The target is a peptidase A2 domain-containing protein from Chryseobacterium.

Target sequence: MKHVVTFLVLLFYIAVSAQKAPTILPFSLENNSIYVHCKVNETDSIKFLFDTGADGSVININSKKKVPLQIGGKSQNRGSNGTNTVDYSNHNTIQFGDIQKKEIQFTLIPYESAHFDGVFGTDLMKGKTIEINYHKKEIRFMKKATSLLIWQDMRK

Starting nanobody binder, numbered sequentially along the chain: QVQLVESGGGSVQAGGSLRLSCAASGKTSSIVVMGWFRQAPGKEREGVAALDTGNGTTYYADSVKGRFTVSLDNAKNTVYLQMNSLKPEDTALYYCAAYVRIPIGPGSYTIKRYWGQGTQVTVSA

Modelled complex:
Amino acid sequence: MKHVVTFLVLLFYIAVSAQKAPTILPFSLENNSIYVHCKVNETDSIKFLFDTGADGSVININSKKKVPLQIGGKSQNRGSNGTNTVDYSNHNTIQFGDIQKKEIQFTLIPYESAHFDGVFGTDLMKGKTIEINYHKKEIRFMKKATSLLIWQDMRK
Amino acid sequence: QVQLVESGGGSVQAGGSLRLSCAASGKTSSIVVMGWFRQAPGKEREGVAALDTGNGTTYYADSVKGRFTVSLDNAKNTVYLQMNSLKPEDTALYYCAAYVRIPIGPGSYTIKRYWGQGTQVTVSA
């Protein structure tokens, strides 16, 4: 009987542990902006402005010495004032918490007088649900297992 | 912010079928899960089926697996519960529920549950 109960408890524990826990990324809050630290191409951690309004991610040109990037070409940056050419870098790897994303394109933009090395855009958030906890100063990245948690709550 | 209207309940003989519908209106783009609860007389309300509106993953109570199917029509913001091989123990008031992601600050969200008014299903022996 105890072996049967232990086996069932272990199977339940294994199943719960097989569900990916949220990736937790600490942040700092500076002048109402969120900053996180990421590694790009296996560098030391560098500072990113976390921006849910940015479609693409950016490396500050002034930080190129910190980050080994290859220039992959030029792109047109279309705005209301016309088209500007900006450099980009392809085939990058970024790590934040226990998440690794490969084949990331970074646009290279000068941010003069900025104290950050890049912009963390929504391209890095794809496929994730984001929760920001201002009390703990943590960002939680969750796979869409939110529906499993909701279902478990529905069954109580 | 989200309103749910159920329909399709009624009376049927054991072995029969019914299809429940739940039309969602309001801020429906933020719905992450839609599902069905039921409450039989003298029992607590229980989750019956649920659907992840993003990837289509479905969940079922063991008592209804293989008999009930939940599905979604995105164009109409309507979730369905197809109930086949109905049994007298399926007799209950059936409630639609929607789980909605609600912004609570810059990049912050919570999950809120909205209820329909319920639709009665009665299965005669």

All structures and binding effects described here are predicted by computer, and none has been measured in a lab.

## Mutant 1: D52E, Y59R

Problem: How does the binder respond to D52E and Y59R, both in its CDR2 loop?

Solution: It scores far below the starting design. Originally, D52 and Y59 both hydrogen-bond to target S147, and Y59 also lies against target L148 and W151. The mutant cannot be placed reliably, perhaps because a longer acid and a flexible cation fit this patch poorly.

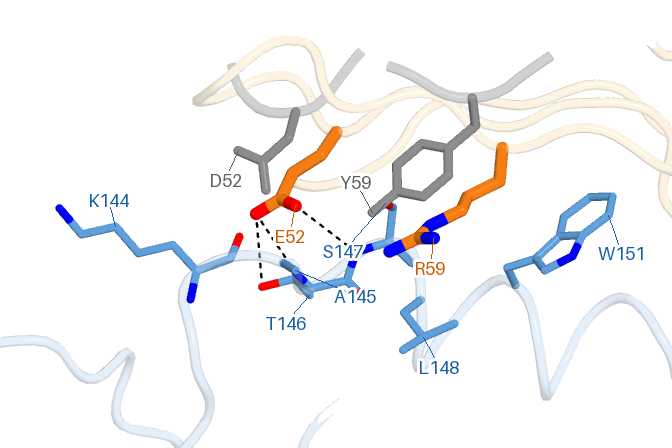
D52E and Y59R near target S147, L148 and W151, with old side chains gray, new ones orange and target residues blue. Each close-up shows one of several predicted models, with close polar atoms joined by dashes; a bond that most other predictions lack is treated as absent in the text.

## Mutant 2: Y59F, P106G, S108R

Problem: What happens when Y59F joins P106G and S108R in CDR3?

Solution: The set is predicted to be tolerated, about level with the starting design, which stays the running best. F59 gives up the hydrogen bonds to target S147 and the L148 backbone but still rests on both residues and W151. The ring therefore seems to matter more than its hydroxyl. Binder positions 106 and 108 make no lasting contact before or after.

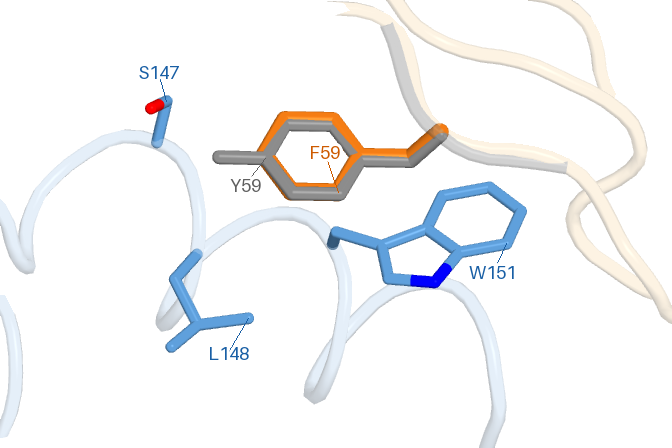
Y59F beside target S147, L148 and W151.

## Mutant 3: D52R, Y59I, Y99R

Problem: What do D52R and Y59I in CDR2 do alongside Y99R in CDR3?

Solution: They are predicted to be very damaging, and no reliable complex emerges. The mutations remove the acid that bonds to target S147 and the rings covering target L148, W151, I150 and M154. Positive charge is probably a poor substitute on this largely nonpolar surface.

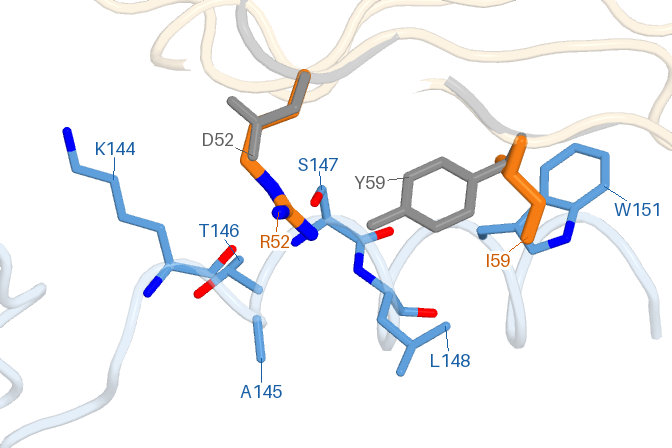
D52R and Y59I near target S147, L148 and W151.

## Mutant 4: D52E, R101L

Problem: How does D52E fare when paired with R101L in CDR3?

Solution: The pair scores far below the running best, with no dependable placement. R101 has no stable target contact to lose, so suspicion falls on glutamate, whose extra carbon may spoil the hydrogen bond to target S147. An effect of R101L on loop shape remains possible.

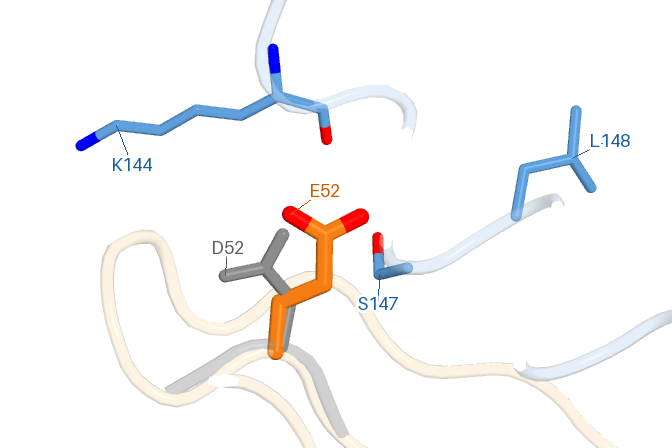
D52E with target K144, S147 and L148.

## Mutant 5: D52L, P106E

Problem: What if D52L removes an acid from CDR2 while P106E adds one to CDR3?

Solution: The prediction is heavy damage, with the binding mode unresolved. Leucine is close to aspartate in shape, but its side chain cannot hydrogen-bond to target S147. That may explain the drop, although replacing P106, which has no regular contact, could contribute.

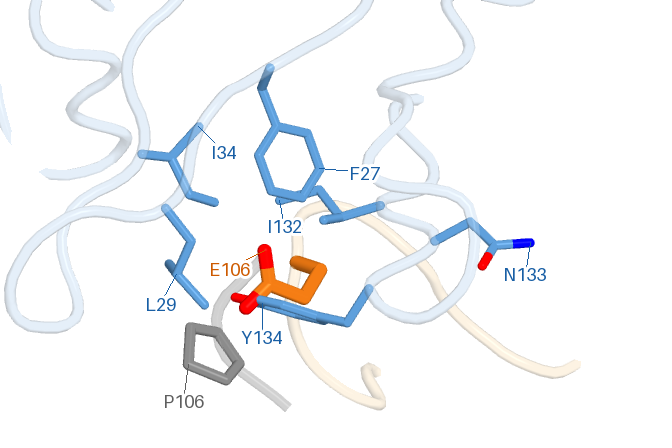
P106E with target F27, L29, I34 and Y134.

## Mutant 6: P106F, S108N

Problem: Do P106F and S108N, both in CDR3, change anything?

Solution: This mutant scores about the same as the running best and is not kept. The binder shifts on the target, yet neither position holds a consistent contact before or after, which may be why both accept new side chains here.

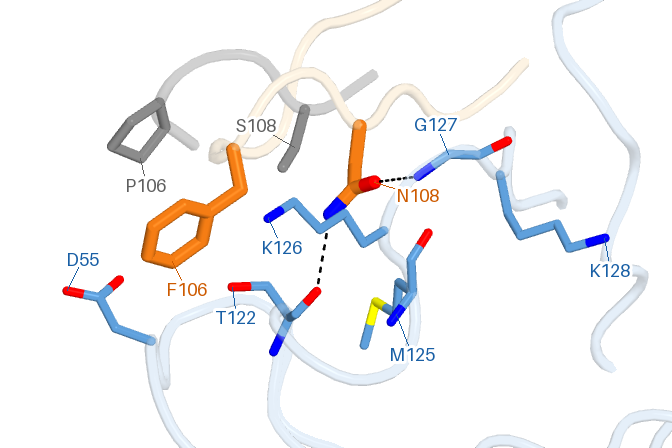
P106F and S108N with target T122, M125 and K128.

## Mutant 7: V33M, A50E, P106H

Problem: What comes of one mutation in each CDR: V33M, A50E and P106H?

Solution: The trio scores far below the running best and finds no convincing position. In the starting design, V33 sits against target S147 and I150, and A50 against target W151 and M154. Larger residues may crowd these spots, and E50 would bring a charge to nonpolar neighbors.

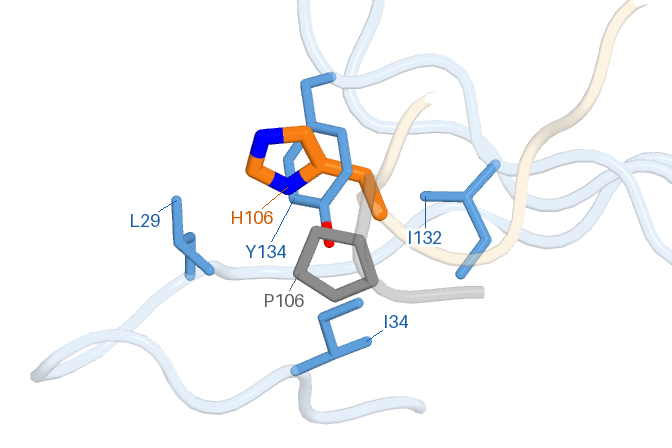
P106H with target L29, I34, I132 and Y134.

## Mutant 8: V32P, Y99W, Y109R

Problem: How does V32P in CDR1 combine with Y99W and Y109R in CDR3?

Solution: The combination is predicted to be advantageous, and all three mutations enter the running best. W99 covers target I150 and M154 as tyrosine did, with a larger ring, while P32 loses a marginal touch on target I150.

Where Y109 only grazed target I130, R109 forms backbone-to-backbone hydrogen bonds with target K128 and I130, much as neighboring strands do. It also touches and hydrogen-bonds to target T129. Nearby, binder G107 bonds to the target K128 backbone, and binder I104 and S108 meet target T52 and M125, respectively. This wider CDR3 interface plausibly explains the gain, but no single mutation can be credited.

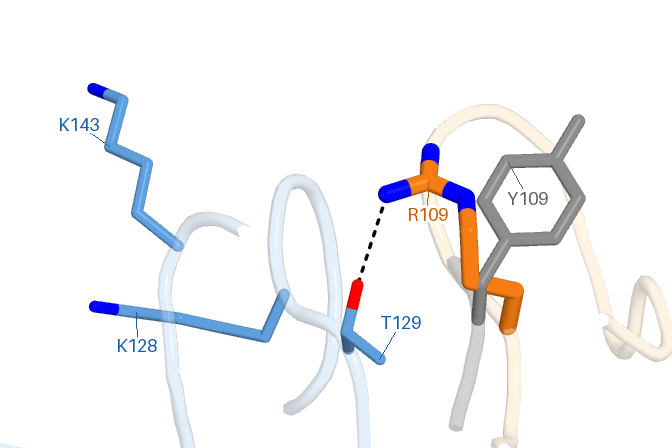
Y109R beside target K128, T129 and K143.

## Mutant 9: A50R, Y59M, I111L

Problem: What follows from A50R and Y59M in CDR2, plus I111L in CDR3?

Solution: The mutant scores far below the new running best, and its placement is uncertain. Arginine may be too big beside target W151 and M154, and methionine removes the ring at binder position 59. Leucine also reshapes a side chain that now nestles among target T129, E131 and A145.

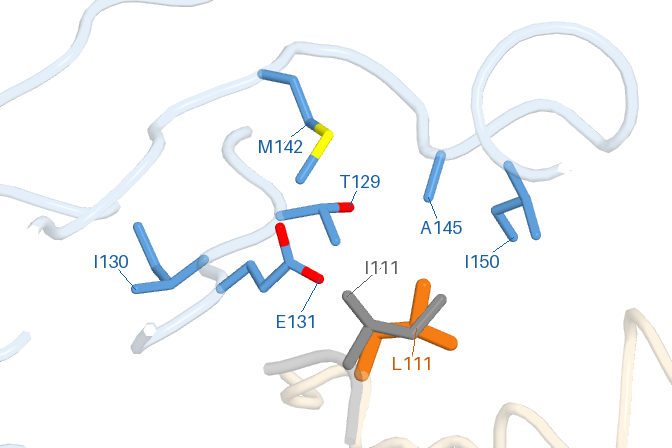
I111L among target T129, I130, E131 and A145.

## Mutant 10: V33L, D52L, W99Y

Problem: Where do V33L, D52L and the reversion W99Y leave the binder?

Solution: They are predicted to be strongly damaging, with no trustworthy complex. Tyrosine at 99 already fits the starting design, so likelier causes are the lost hydrogen bond from D52 to target S147 or crowding by L33 near target I150.

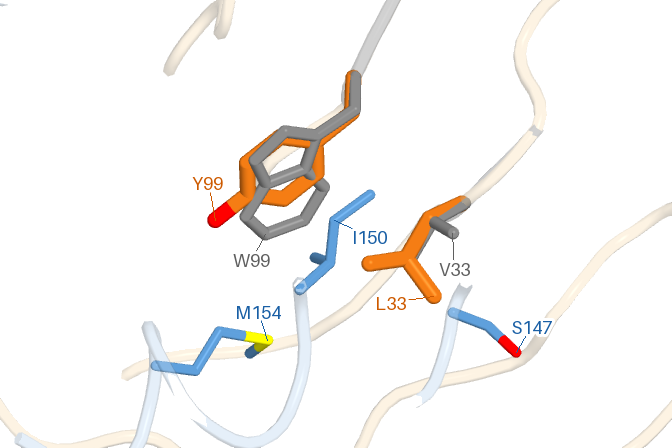
V33L and W99Y near target S147, I150 and M154.

## Mutant 11: R109Y, T110I

Problem: What about the reversion R109Y with its CDR3 neighbor T110I?

Solution: This pair scores above the running best and is carried forward. Y109 loses arginine's contacts with target T129 but keeps the backbone bonds to target K128 and I130, so that pairing does not require arginine. I110 leans on target T52, whereas T110 lay against target I130.

Binder S108 trades its packing against target M125 for hydrogen bonds to the M125 and G127 backbone, and binder G107 loses its bond to target K128. A more nonpolar residue at 110 and a resettled loop may both help.

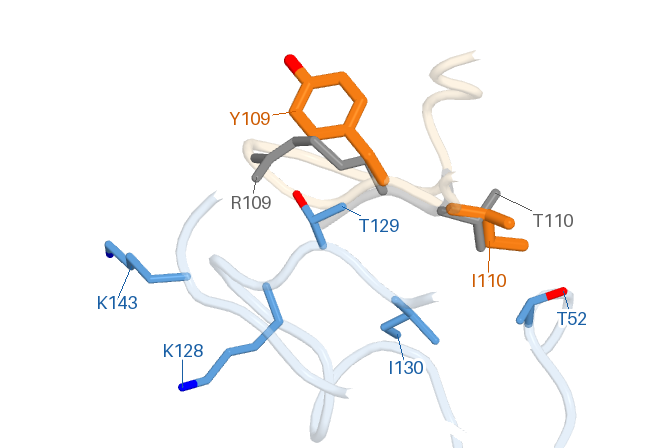
R109Y and T110I with target T52, K128, T129 and I130.

## Mutant 12: G35S, S108Y, I111A

Problem: How do G35S in CDR1 and S108Y and I111A in CDR3 play out?

Solution: Severe damage is predicted, and the binder has no clear position. Tyrosine probably cannot reproduce serine's short reach to the target backbone at M125 and G127, and alanine removes most of the side chain facing target T129, E131 and A145. G35S adds bulk where glycine just brushes target M154.

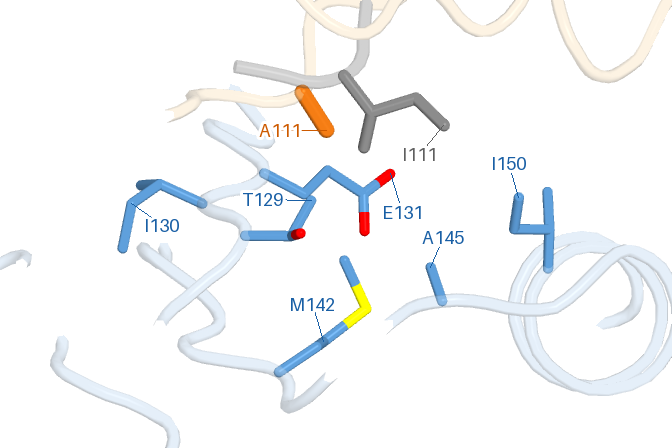
I111A near target T129, E131 and A145.

## Mutant 13: V33Y, Y59L, I111K

Problem: What is the effect of V33Y, Y59L and I111K, spread across the CDRs?

Solution: The design scores far below the running best and yields no credible arrangement. Each mutation disturbs an existing contact: Y33 adds bulk by target I150, L59 offers no ring to target W151, and K111 puts a charge by target A145. Having target E131 nearby does not appear to compensate.

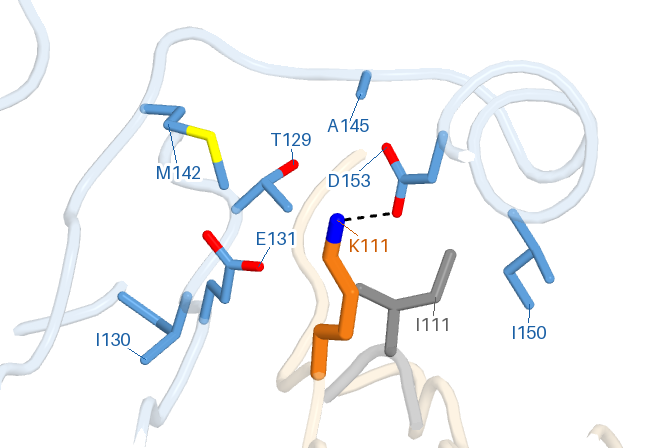
I111K with target T129, E131, A145 and D153.

## Mutant 14: W99Y, S108P

Problem: How does CDR3 take W99Y together with S108P?

Solution: The two are predicted to be highly damaging. Y99 still contacts target I150 and M154. P108 touches target M125 but cannot donate serine's hydrogen bonds to the M125 and G127 backbone. Those lost bonds, the smaller ring at 99, or both may outweigh contacts gained elsewhere with target T129 and R155.

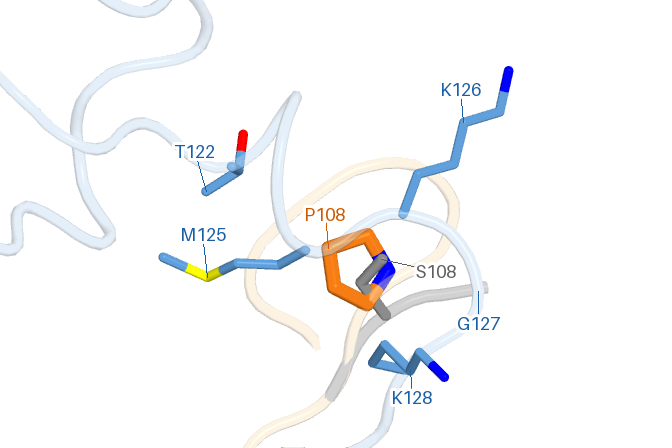
S108P beside target M125, K126 and G127.

## Mutant 15: G35P, G107K, Y109W

Problem: What results from G35P in CDR1 with G107K and Y109W in CDR3?

Solution: The mutant scores far below the running best. P35 meets target M154, K107 bonds through its backbone to target G127 and K128, and W109 adds contact with target T129. However, binder G47 and A50 lose their hold on target M154, and binder S108 loses its bond to target M125. Proline may be displacing contacts that matter more than the new ones.

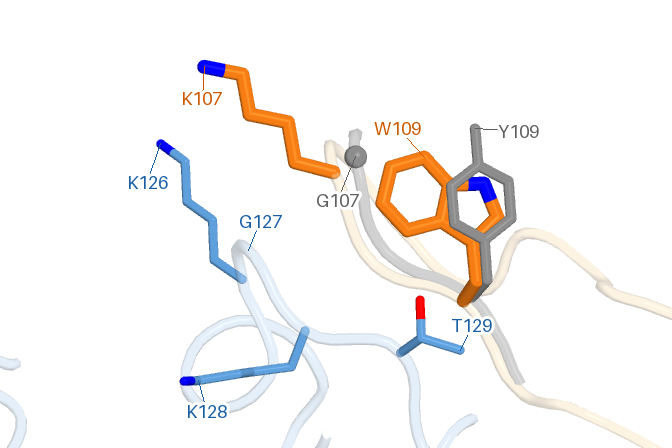
G107K and Y109W along target K126 to T129.

## Mutant 16: G107V, Y109L, I110T

Problem: What if CDR3 receives G107V, Y109L and the reversion I110T?

Solution: This set is predicted to do major damage. The binder shifts, and V107 reaches target T52 and I132 while T110 has no persistent contact. L109 lacks the backbone bonds to target K128 and I130, and binder S108 loses its bonds too. Replacing the flexible glycine may pull the loop out of register, though that mutation is not tested alone.

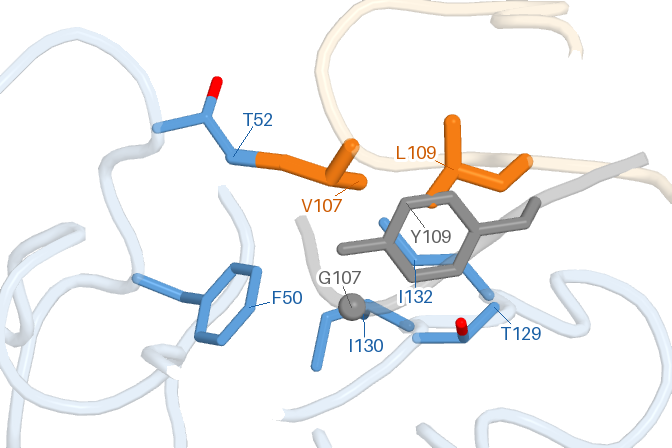
G107V and Y109L near target T52, I130 and I132.

## Mutant 17: V33Y, I104L

Problem: How does V33Y in CDR1 behave with I104L in CDR3?

Solution: The pair scores far below the running best, without a reliable structure for the complex. I104L is a mild swap at a position that only skims target T52, T122, M125 and I130. The likelier cause is tyrosine crowding valine's place against target S147 and I150.

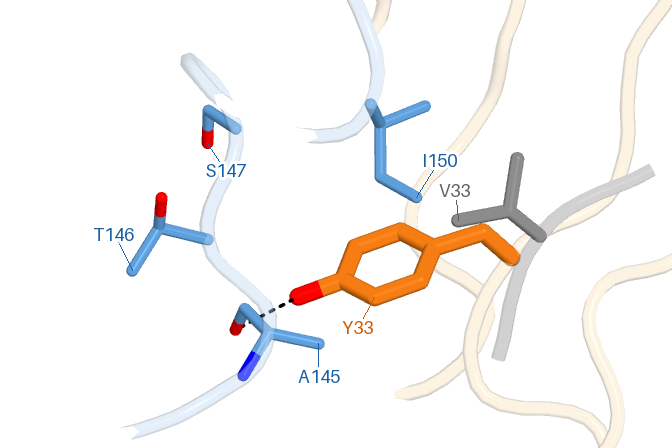
V33Y beside target S147 and I150.

## Mutant 18: I104F, Y109G, I110L

Problem: What do I104F, Y109G and I110L do within CDR3?

Solution: Together they score below the running best. F104 settles against target T122, M125 and I130, while L110 contacts target I130 and I132 in place of T52. G109 keeps the backbone pairing even without a side chain. Elsewhere, binder G47 loses its bond to target M154. That loss or a floppier loop could be responsible, but the contacts give no clear answer.

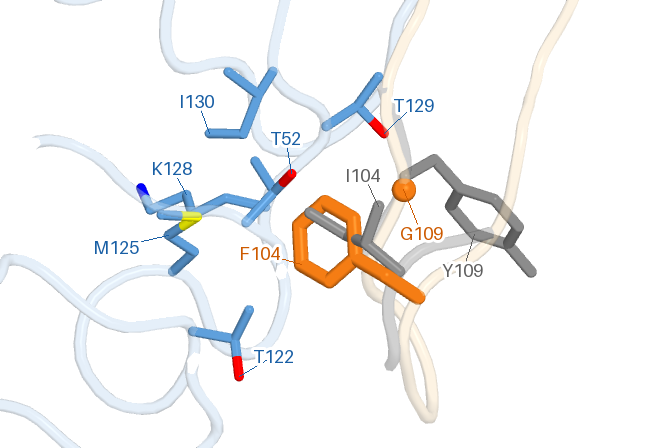
I104F and Y109G with target T122, M125, K128 and I130.

## What this target wants

The best design is mutant 11, which carries V32P, Y99W and T110I relative to the start. It scores far above the starting design, and its interface is predicted with moderate confidence.

Final sequence: QVQLVESGGGSVQAGGSLRLSCAASGKTSSIPVMGWFRQAPGKEREGVAALDTGNGTTYYADSVKGRFTVSLDNAKNTVYLQMNSLKPEDTALYYCAAWVRIPIGPGSYIIKRYWGQGTQVTVSA

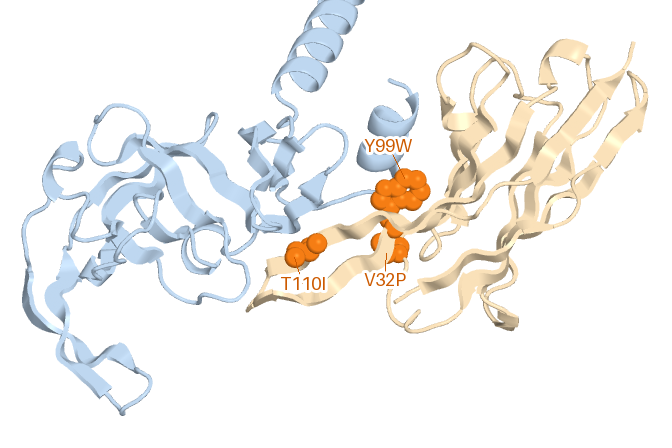
The final complex, with the target pale blue, the binder pale orange and the side chains from V32P, Y99W and T110I as orange spheres.

On the target's helical stretch from S147 to M154, the predictions favor compact nonpolar binder residues at V33 and A50, a short hydrogen-bonding acid at D52, and aromatic rings at 59 and 99. Tyrosine or phenylalanine serves at 59, and the best design has tryptophan at 99. Framework F37 and the G47 backbone complete the hold on target M154.

Along the target's K128 to E131 strand, they favor a CDR3 that pairs backbone to backbone through positions 109 and 111. Several residues support that pairing at 109. Around it, the preferred binder has a small hydrogen-bond donor at S108, isoleucine at 110 against target T52, and isoleucine at 111 against target T129, E131 and A145.

Because the mutations come in groups, individual preferences remain inferences. Still, the predictions argue against bulk at binder positions 33 and 50, charge at 50, replacing D52 or I111, and removing the ring at 59. Once CDR3 lies along the strand, they also disfavor replacing G35, G107 or S108, even when doing so adds contacts.